Designing a nanobody against a Wolbachia sigma factor

How can a binder cover exposed aromatic side chains without leaving the charged groups around them short of partners? That is the problem posed by a mostly helical site on a sigma-70 family RNA polymerase sigma factor from an unclassified Wolbachia. Every structure and outcome here comes from computation, with no laboratory measurement behind it.

Target sequence, possibly a single domain: MLIPTTSLCINSSTNLTQYIAEVRKFPMLSQEEEVRLAKNWHQYKDISSAHKLITSHLNLVVKIAMKFKNYGLLLMDLVMEGNMGLMHAVKKFNPDLGFRFSTYAVWWIEASIKDFILKSWSFVKIGTTQAQRKLFFSLRKIKKRILQYTNR

Starting nanobody: QVQLVESGGGLVQAGDSLTLSCAASGRYFSAYTMGWFRQHPGKEREFVASIRGPDDKTYYADSVKGRFTISRDDVKNMVYLQMNSLKPEDTAVYYCAAGDNPYYVRSASYYEYWGQGTQVTVSS

Numbering runs sequentially along each chain, not by an antibody scheme. Mutations are always in the nanobody, and each candidate is compared with the baseline, the best design so far.

Q: What does P102F in CDR3 do?

A: The candidate is predicted to bind worse. The binder's Pro102 rests against the target's Tyr104 and Trp107, but with phenylalanine the complex cannot be modelled reliably. The larger ring may not fit, or the loop may need proline's rigidity.

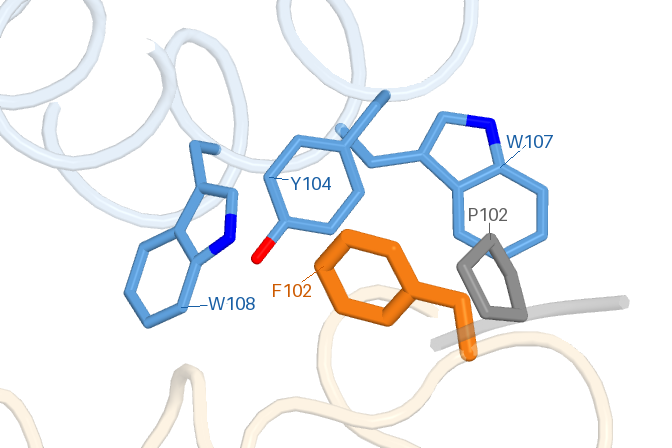
P102F near the target's Tyr104, Trp107 and Trp108, with the old side chain gray, the new one orange and target residues blue. Only one of the repeated predictions is pictured each time, with dashes for its possible hydrogen bonds; the text follows the consensus of the predictions, so the two can differ.

Q: How does Y28H in CDR1 fare?

A: It is predicted to bind more weakly. The binder's Tyr28 lies against the target's Ser112, whereas the histidine version finds no dependable position. Histidine's ring is smaller and more polar, but the contacts leave the cause open.

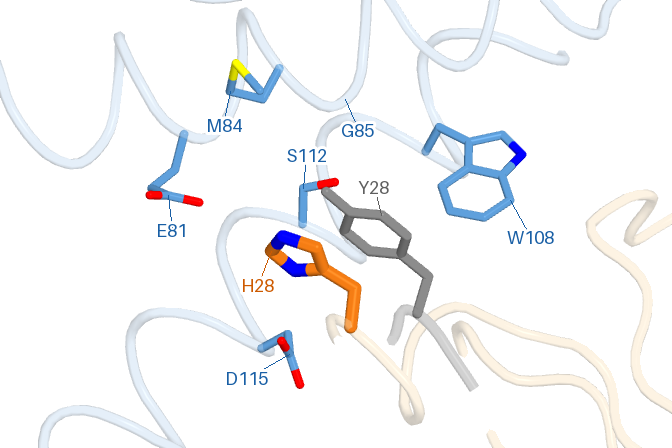
Y28H with the target's Met84, Trp108 and Ser112.

Q: What about Y28I/A31V in CDR1?

A: Predicted binding is worse. The binder's Tyr28 meets the target's Ser112 and Ala31 meets the target's Trp108, and the model becomes uncertain once both are branched. Valine might crowd the tryptophan, though neither mutation is tested alone.

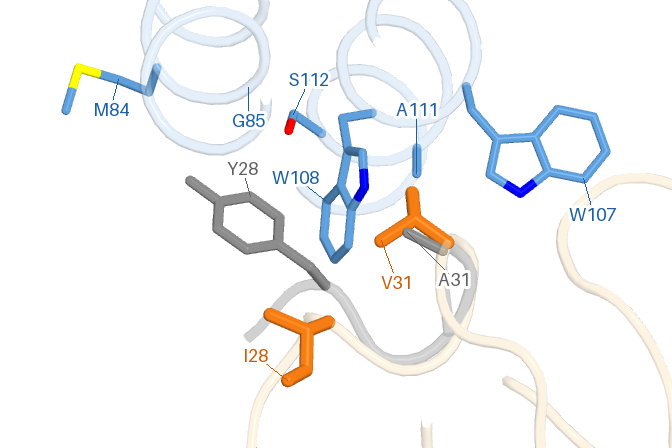
Y28I/A31V laid onto the baseline pose, near the target's Trp107, Trp108 and Ser112.

Q: What follows from Y103D in CDR3?

A: The nanobody is predicted to bind more weakly. Its Tyr103 contacts the target's Phe99, and aspartate yields no trustworthy arrangement. A negative charge beside that nonpolar ring is plausibly costly.

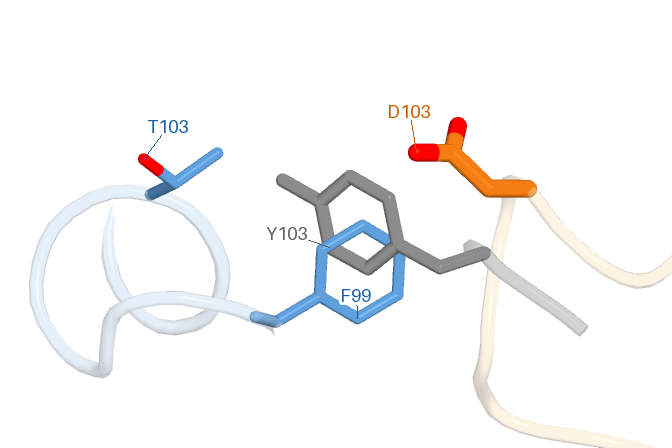
Y103D beside the target's Phe99 and Thr103.

Q: How does S30Q/P102L/Y104F, spanning CDR1 and CDR3, compare?

A: It is predicted to bind worse, and its placement is unclear. In the baseline, Ser30 grazes the target's Ala111 and Pro102 meets the target's Tyr104 and Trp107. The binder's own Tyr104 lies against the target's Leu97 and Phe99 and hydrogen-bonds to the Leu97 backbone. Phenylalanine lacks tyrosine's hydroxyl, but any of these mutations could be responsible.

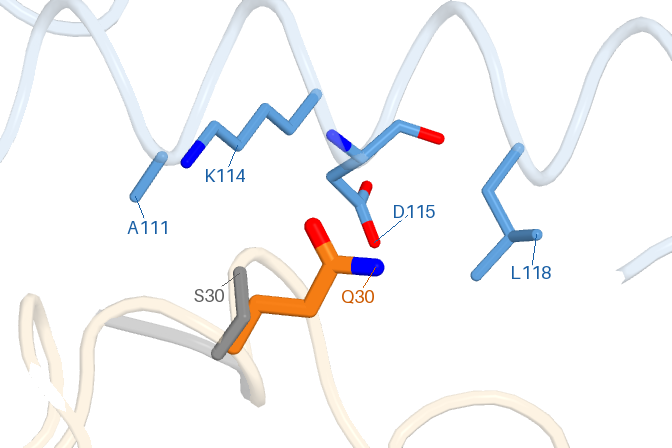
S30Q laid onto the baseline pose, near the target's Ala111, Lys114 and Asp115.

Q: What happens with R27T/P54E/Y104G, one mutation in each CDR?

A: Weaker binding is predicted, with no settled complex. Threonine cannot keep the salt bridge from the binder's Arg27 to the target's Glu81. Glutamate brings charge where Pro54 meets the target's Trp107, and glycine removes the ring lying on the target's Leu97 and Phe99. These effects cannot be separated.

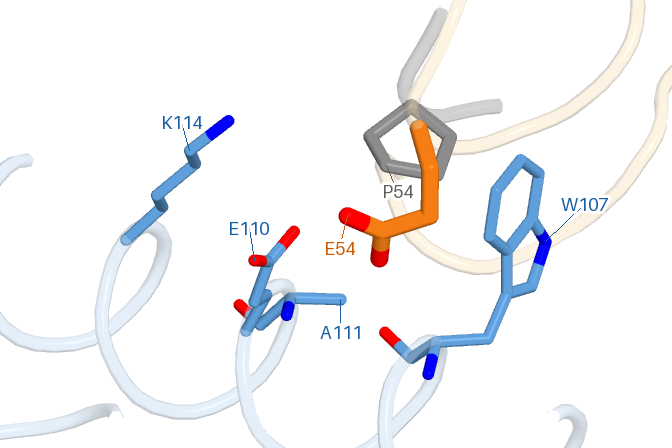
P54E laid onto the baseline pose, near the target's Trp107, Glu110 and Ala111.

Q: Where does S30N/G53S/Y103F leave the design?

A: It is predicted to bind worse. The binder's Ser30 and Gly53 only brush the target's Ala111 and Trp107, respectively, while Tyr103 rests on the target's Phe99. The mutations are modest, yet the model cannot place this candidate with confidence, and the contacts do not say why.

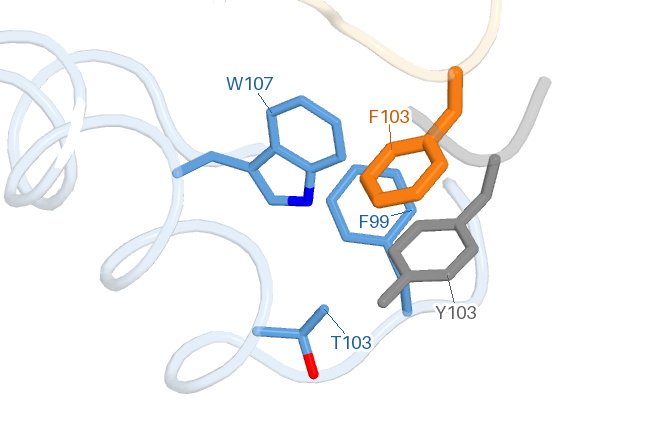
Y103F with the target's Phe99, Thr103 and Trp107.

Q: What is the effect of Y32W/G53Q in CDR1 and CDR2?

A: The pair is predicted to bind more weakly. The binder's Tyr32 sits against the target's Trp108, and Gly53 skims the target's Trp107. Both replacements add bulk, so crowding could explain why no reliable complex emerges.

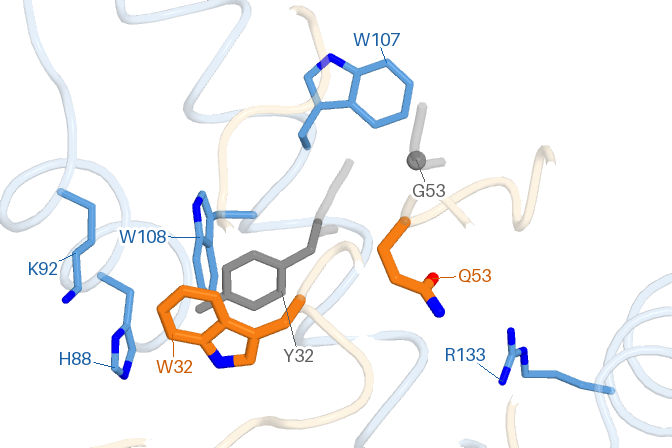
Y32W/G53Q near the target's His88, Trp107 and Trp108.

Q: And Y32N alone?

A: This candidate is predicted to bind worse, with an uncertain orientation. A small polar amide replaces the binder's ring against the target's Trp108, suggesting that the aromatic contact matters.

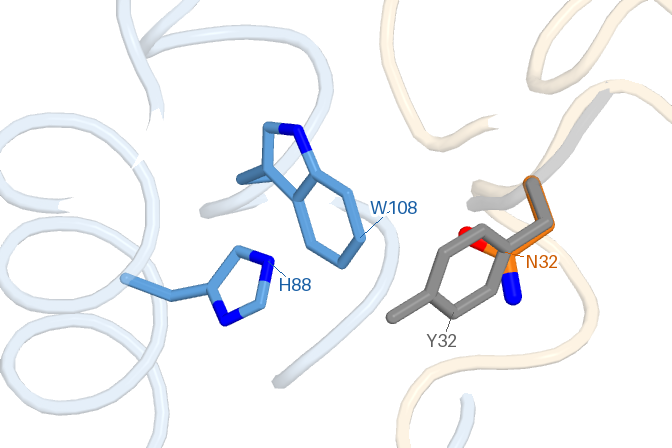
Y32N laid onto the baseline pose, beside the target's His88 and Trp108.

Q: How does P102V fare?

A: Predicted binding weakens, and no convincing complex replaces the one with Pro102 against the target's Tyr104 and Trp107. Valine is close to proline in size, so proline's backbone constraint may be what counts. The starting design remains the baseline.

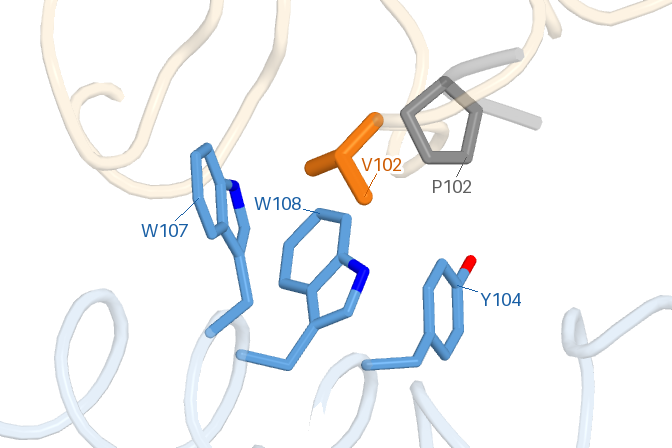
P102V beside the target's Tyr104, Trp107 and Trp108.

Q: What does S30L/Y103G in CDR1 and CDR3 do?

A: It is predicted to bind far more tightly and becomes the baseline. Where Ser30 only grazed the target's Ala111, Leu30 lies against the target's Lys114 and Asp115, and its backbone hydrogen-bonds to Asp115. Gly103 keeps just a faint contact with the target's Phe99.

The nanobody also shifts: its Ala31 gains a backbone hydrogen bond to the target's Trp107, while its Asp100 loses a salt bridge to the target's Lys92. Leucine may cover the nonpolar stem of Lys114, and glycine may let CDR3 resettle, but neither earns sole credit.

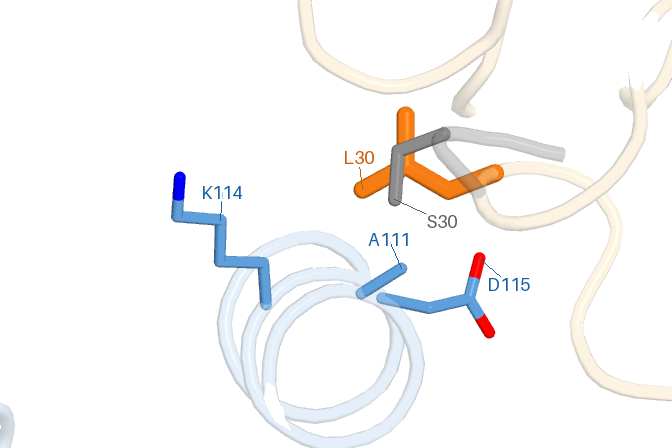
S30L with the target's Ala111, Lys114 and Asp115.

Q: What comes of Y32S/P54D in CDR1 and CDR2?

A: Much weaker binding is predicted, without a dependable structure. The binder loses the Tyr32 ring from the target's Trp108 and gains a charge where Pro54 now meets the target's Trp107 and Ala111. Either could spoil nonpolar packing.

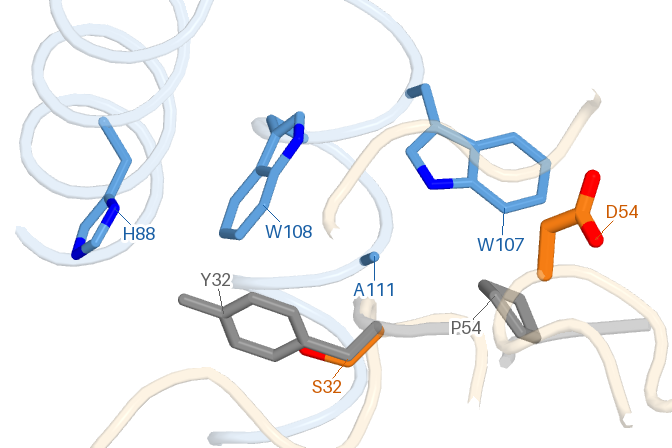
Y32S/P54D laid onto the baseline pose, near the target's Trp107, Trp108 and Ala111.

Q: How does L30V/P54L in the same loops compare?

A: It is predicted to bind far worse. The binder's Val30 only brushes the target's Asp115 and Leu118, giving up leucine's packing and backbone hydrogen bond. Leu54 keeps proline's contacts with the target's Trp107 and Ala111 and reaches Lys114 too. The binder's Asp100 stops packing against the target's Lys92.

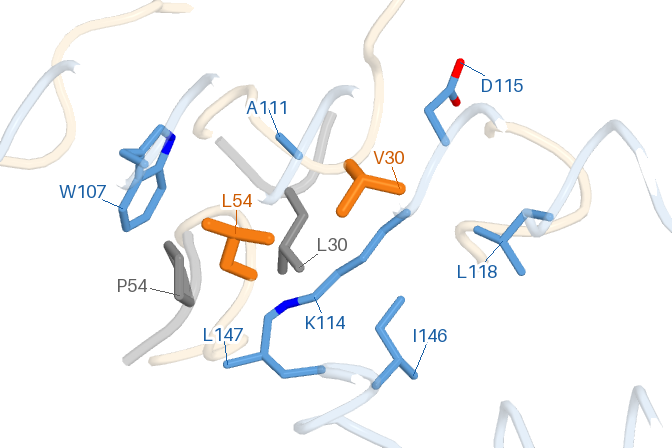
L30V/P54L near the target's Trp107, Ala111, Lys114, Asp115 and Leu118.

Q: What about P54L alone?

A: This candidate is predicted to bind better and is the new baseline. Leu54 extends proline's contact with the target's Trp107 and Ala111 to Glu110 and Lys114, probably covering more of the helix. The binder's Asn101 also meets the target's Phe99. The previous candidate differs only by Val30, so its large predicted loss traces to that shorter, beta-branched side chain.

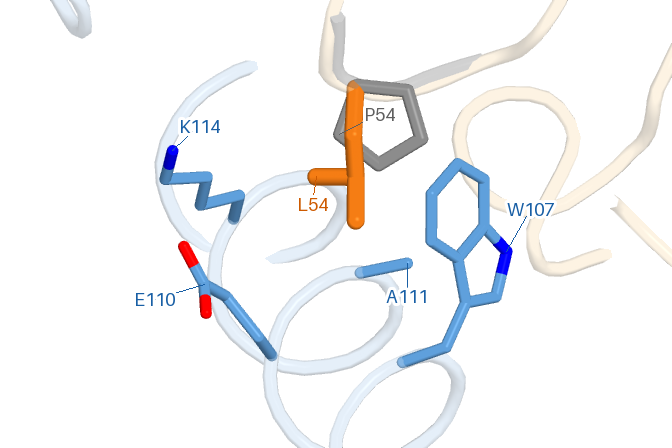
P54L with the old binder laid onto the new pose, near the target's Trp107, Glu110, Ala111 and Lys114.

Q: What does D55T in CDR2 do?

A: The design is predicted to bind much more weakly. The binder's Asp55 skims the target's Trp107, while Thr55 skims the target's Lys134 instead. Farther away, the binder's Asp100 loses backbone hydrogen bonds to the target's Tyr104 and Trp108, though it gains a different hydrogen bond to that tyrosine. The binder's Asn101 leaves the target's Phe99, and its Tyr28 picks up the target's His88. The faint local contacts do not explain the loss, so Asp55 may act by shaping its loop.

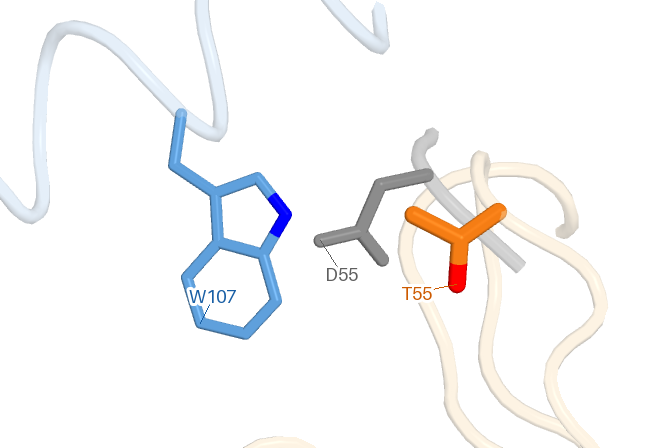
D55T beside the target's Trp107.

Q: What is the result of Y28E/D100P/E112R in CDR1 and CDR3?

A: Predicted binding is far worse, and the complex is poorly defined. Glutamate puts charge where the binder's Tyr28 meets the target's Trp108 and Ser112. Proline could disrupt Asp100's backbone hydrogen bonds to the target's Tyr104 and Trp108. Arginine replaces the binder's Glu112, the salt-bridge partner of the target's Lys92, with a like charge that may repel the lysine. The blame cannot be divided.

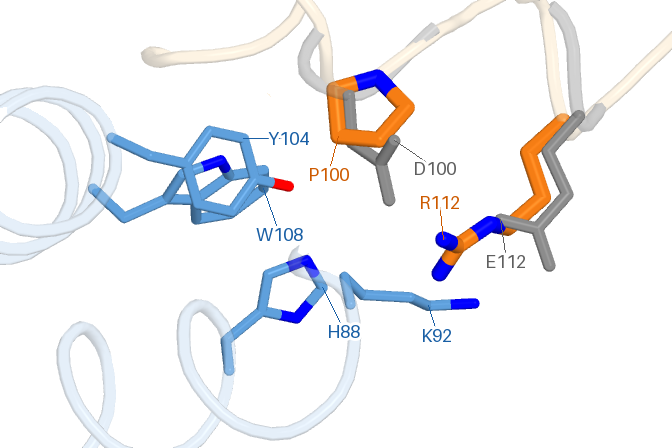
D100P/E112R laid onto the baseline pose, near the target's Lys92, Tyr104 and Trp108.

Q: How does Y28T/D56G/Y104I, touching each CDR, fare?

A: It is predicted to bind more tightly and becomes the baseline. The binder's Thr28 keeps tyrosine's contacts with the target's Trp108 and Ser112, and position 56 has no steady contact before or after. The binder's Ile104 stays on the target's Phe99 but gives up both packing and hydrogen bonding to Leu97. Asp100 gains a hydrogen bond to the target's Tyr104 and stops packing on the target's Lys92, while Asn101 leaves Phe99. These trades do not clearly explain the gain, which belongs to the mutations as a set.

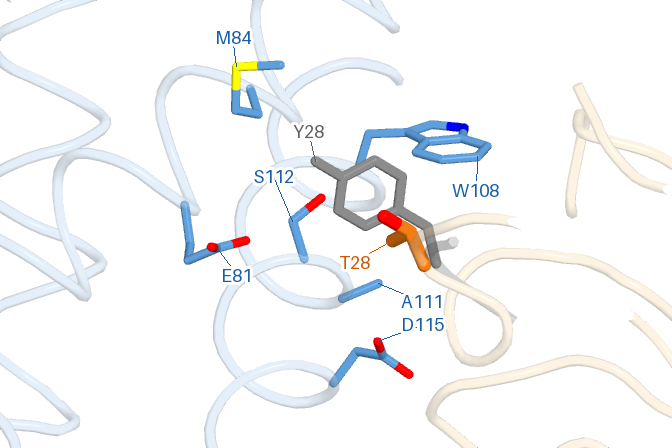
Y28T with the target's Met84, Trp108 and Ser112.

That candidate is the best overall. It carries Y28T/S30L/P54L/D56G/Y103G/Y104I, has a confidently modelled interface and is predicted to bind far better than the start.

Final nanobody: QVQLVESGGGLVQAGDSLTLSCAASGRTFLAYTMGWFRQHPGKEREFVASIRGLDGKTYYADSVKGRFTISRDDVKNMVYLQMNSLKPEDTAVYYCAAGDNPGIVRSASYYEYWGQGTQVTVSS

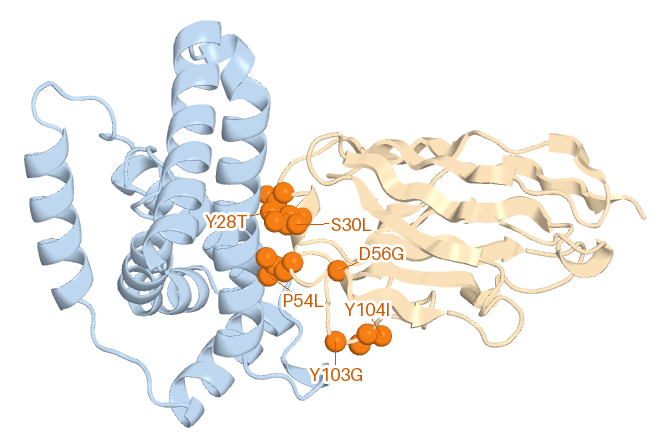
The whole final complex, with the target pale blue, the binder pale orange and side chains that differ from the start as orange spheres.

The predictions favor a binder that covers the target's Trp107 and Trp108 and the adjoining helix through Asp115. In the nanobody, that means leucines at 30 and 54, tyrosine at 32 and proline at 102, supported by Ala31 and Arg52. Tyrosine is dispensable at binder positions 28, 103 and 104, at least in the combinations carried forward, with Ile104 supplying a nonpolar partner for the target's Phe99.

Around this core, the favored design pairs Arg27 with the target's Glu81 and Glu112 with the target's Lys92, and hydrogen-bonds Asp100 to the target's His88, Tyr104 and Trp108. The predictions argue against replacing the binder's Pro102 or Tyr32, shortening Leu30, swapping Asp55 for threonine, or placing histidine at 28 or aspartate at 103. Acidic residues at 28 or 54 and a charge reversal at 112 also look unfavorable, though they appear only alongside other mutations.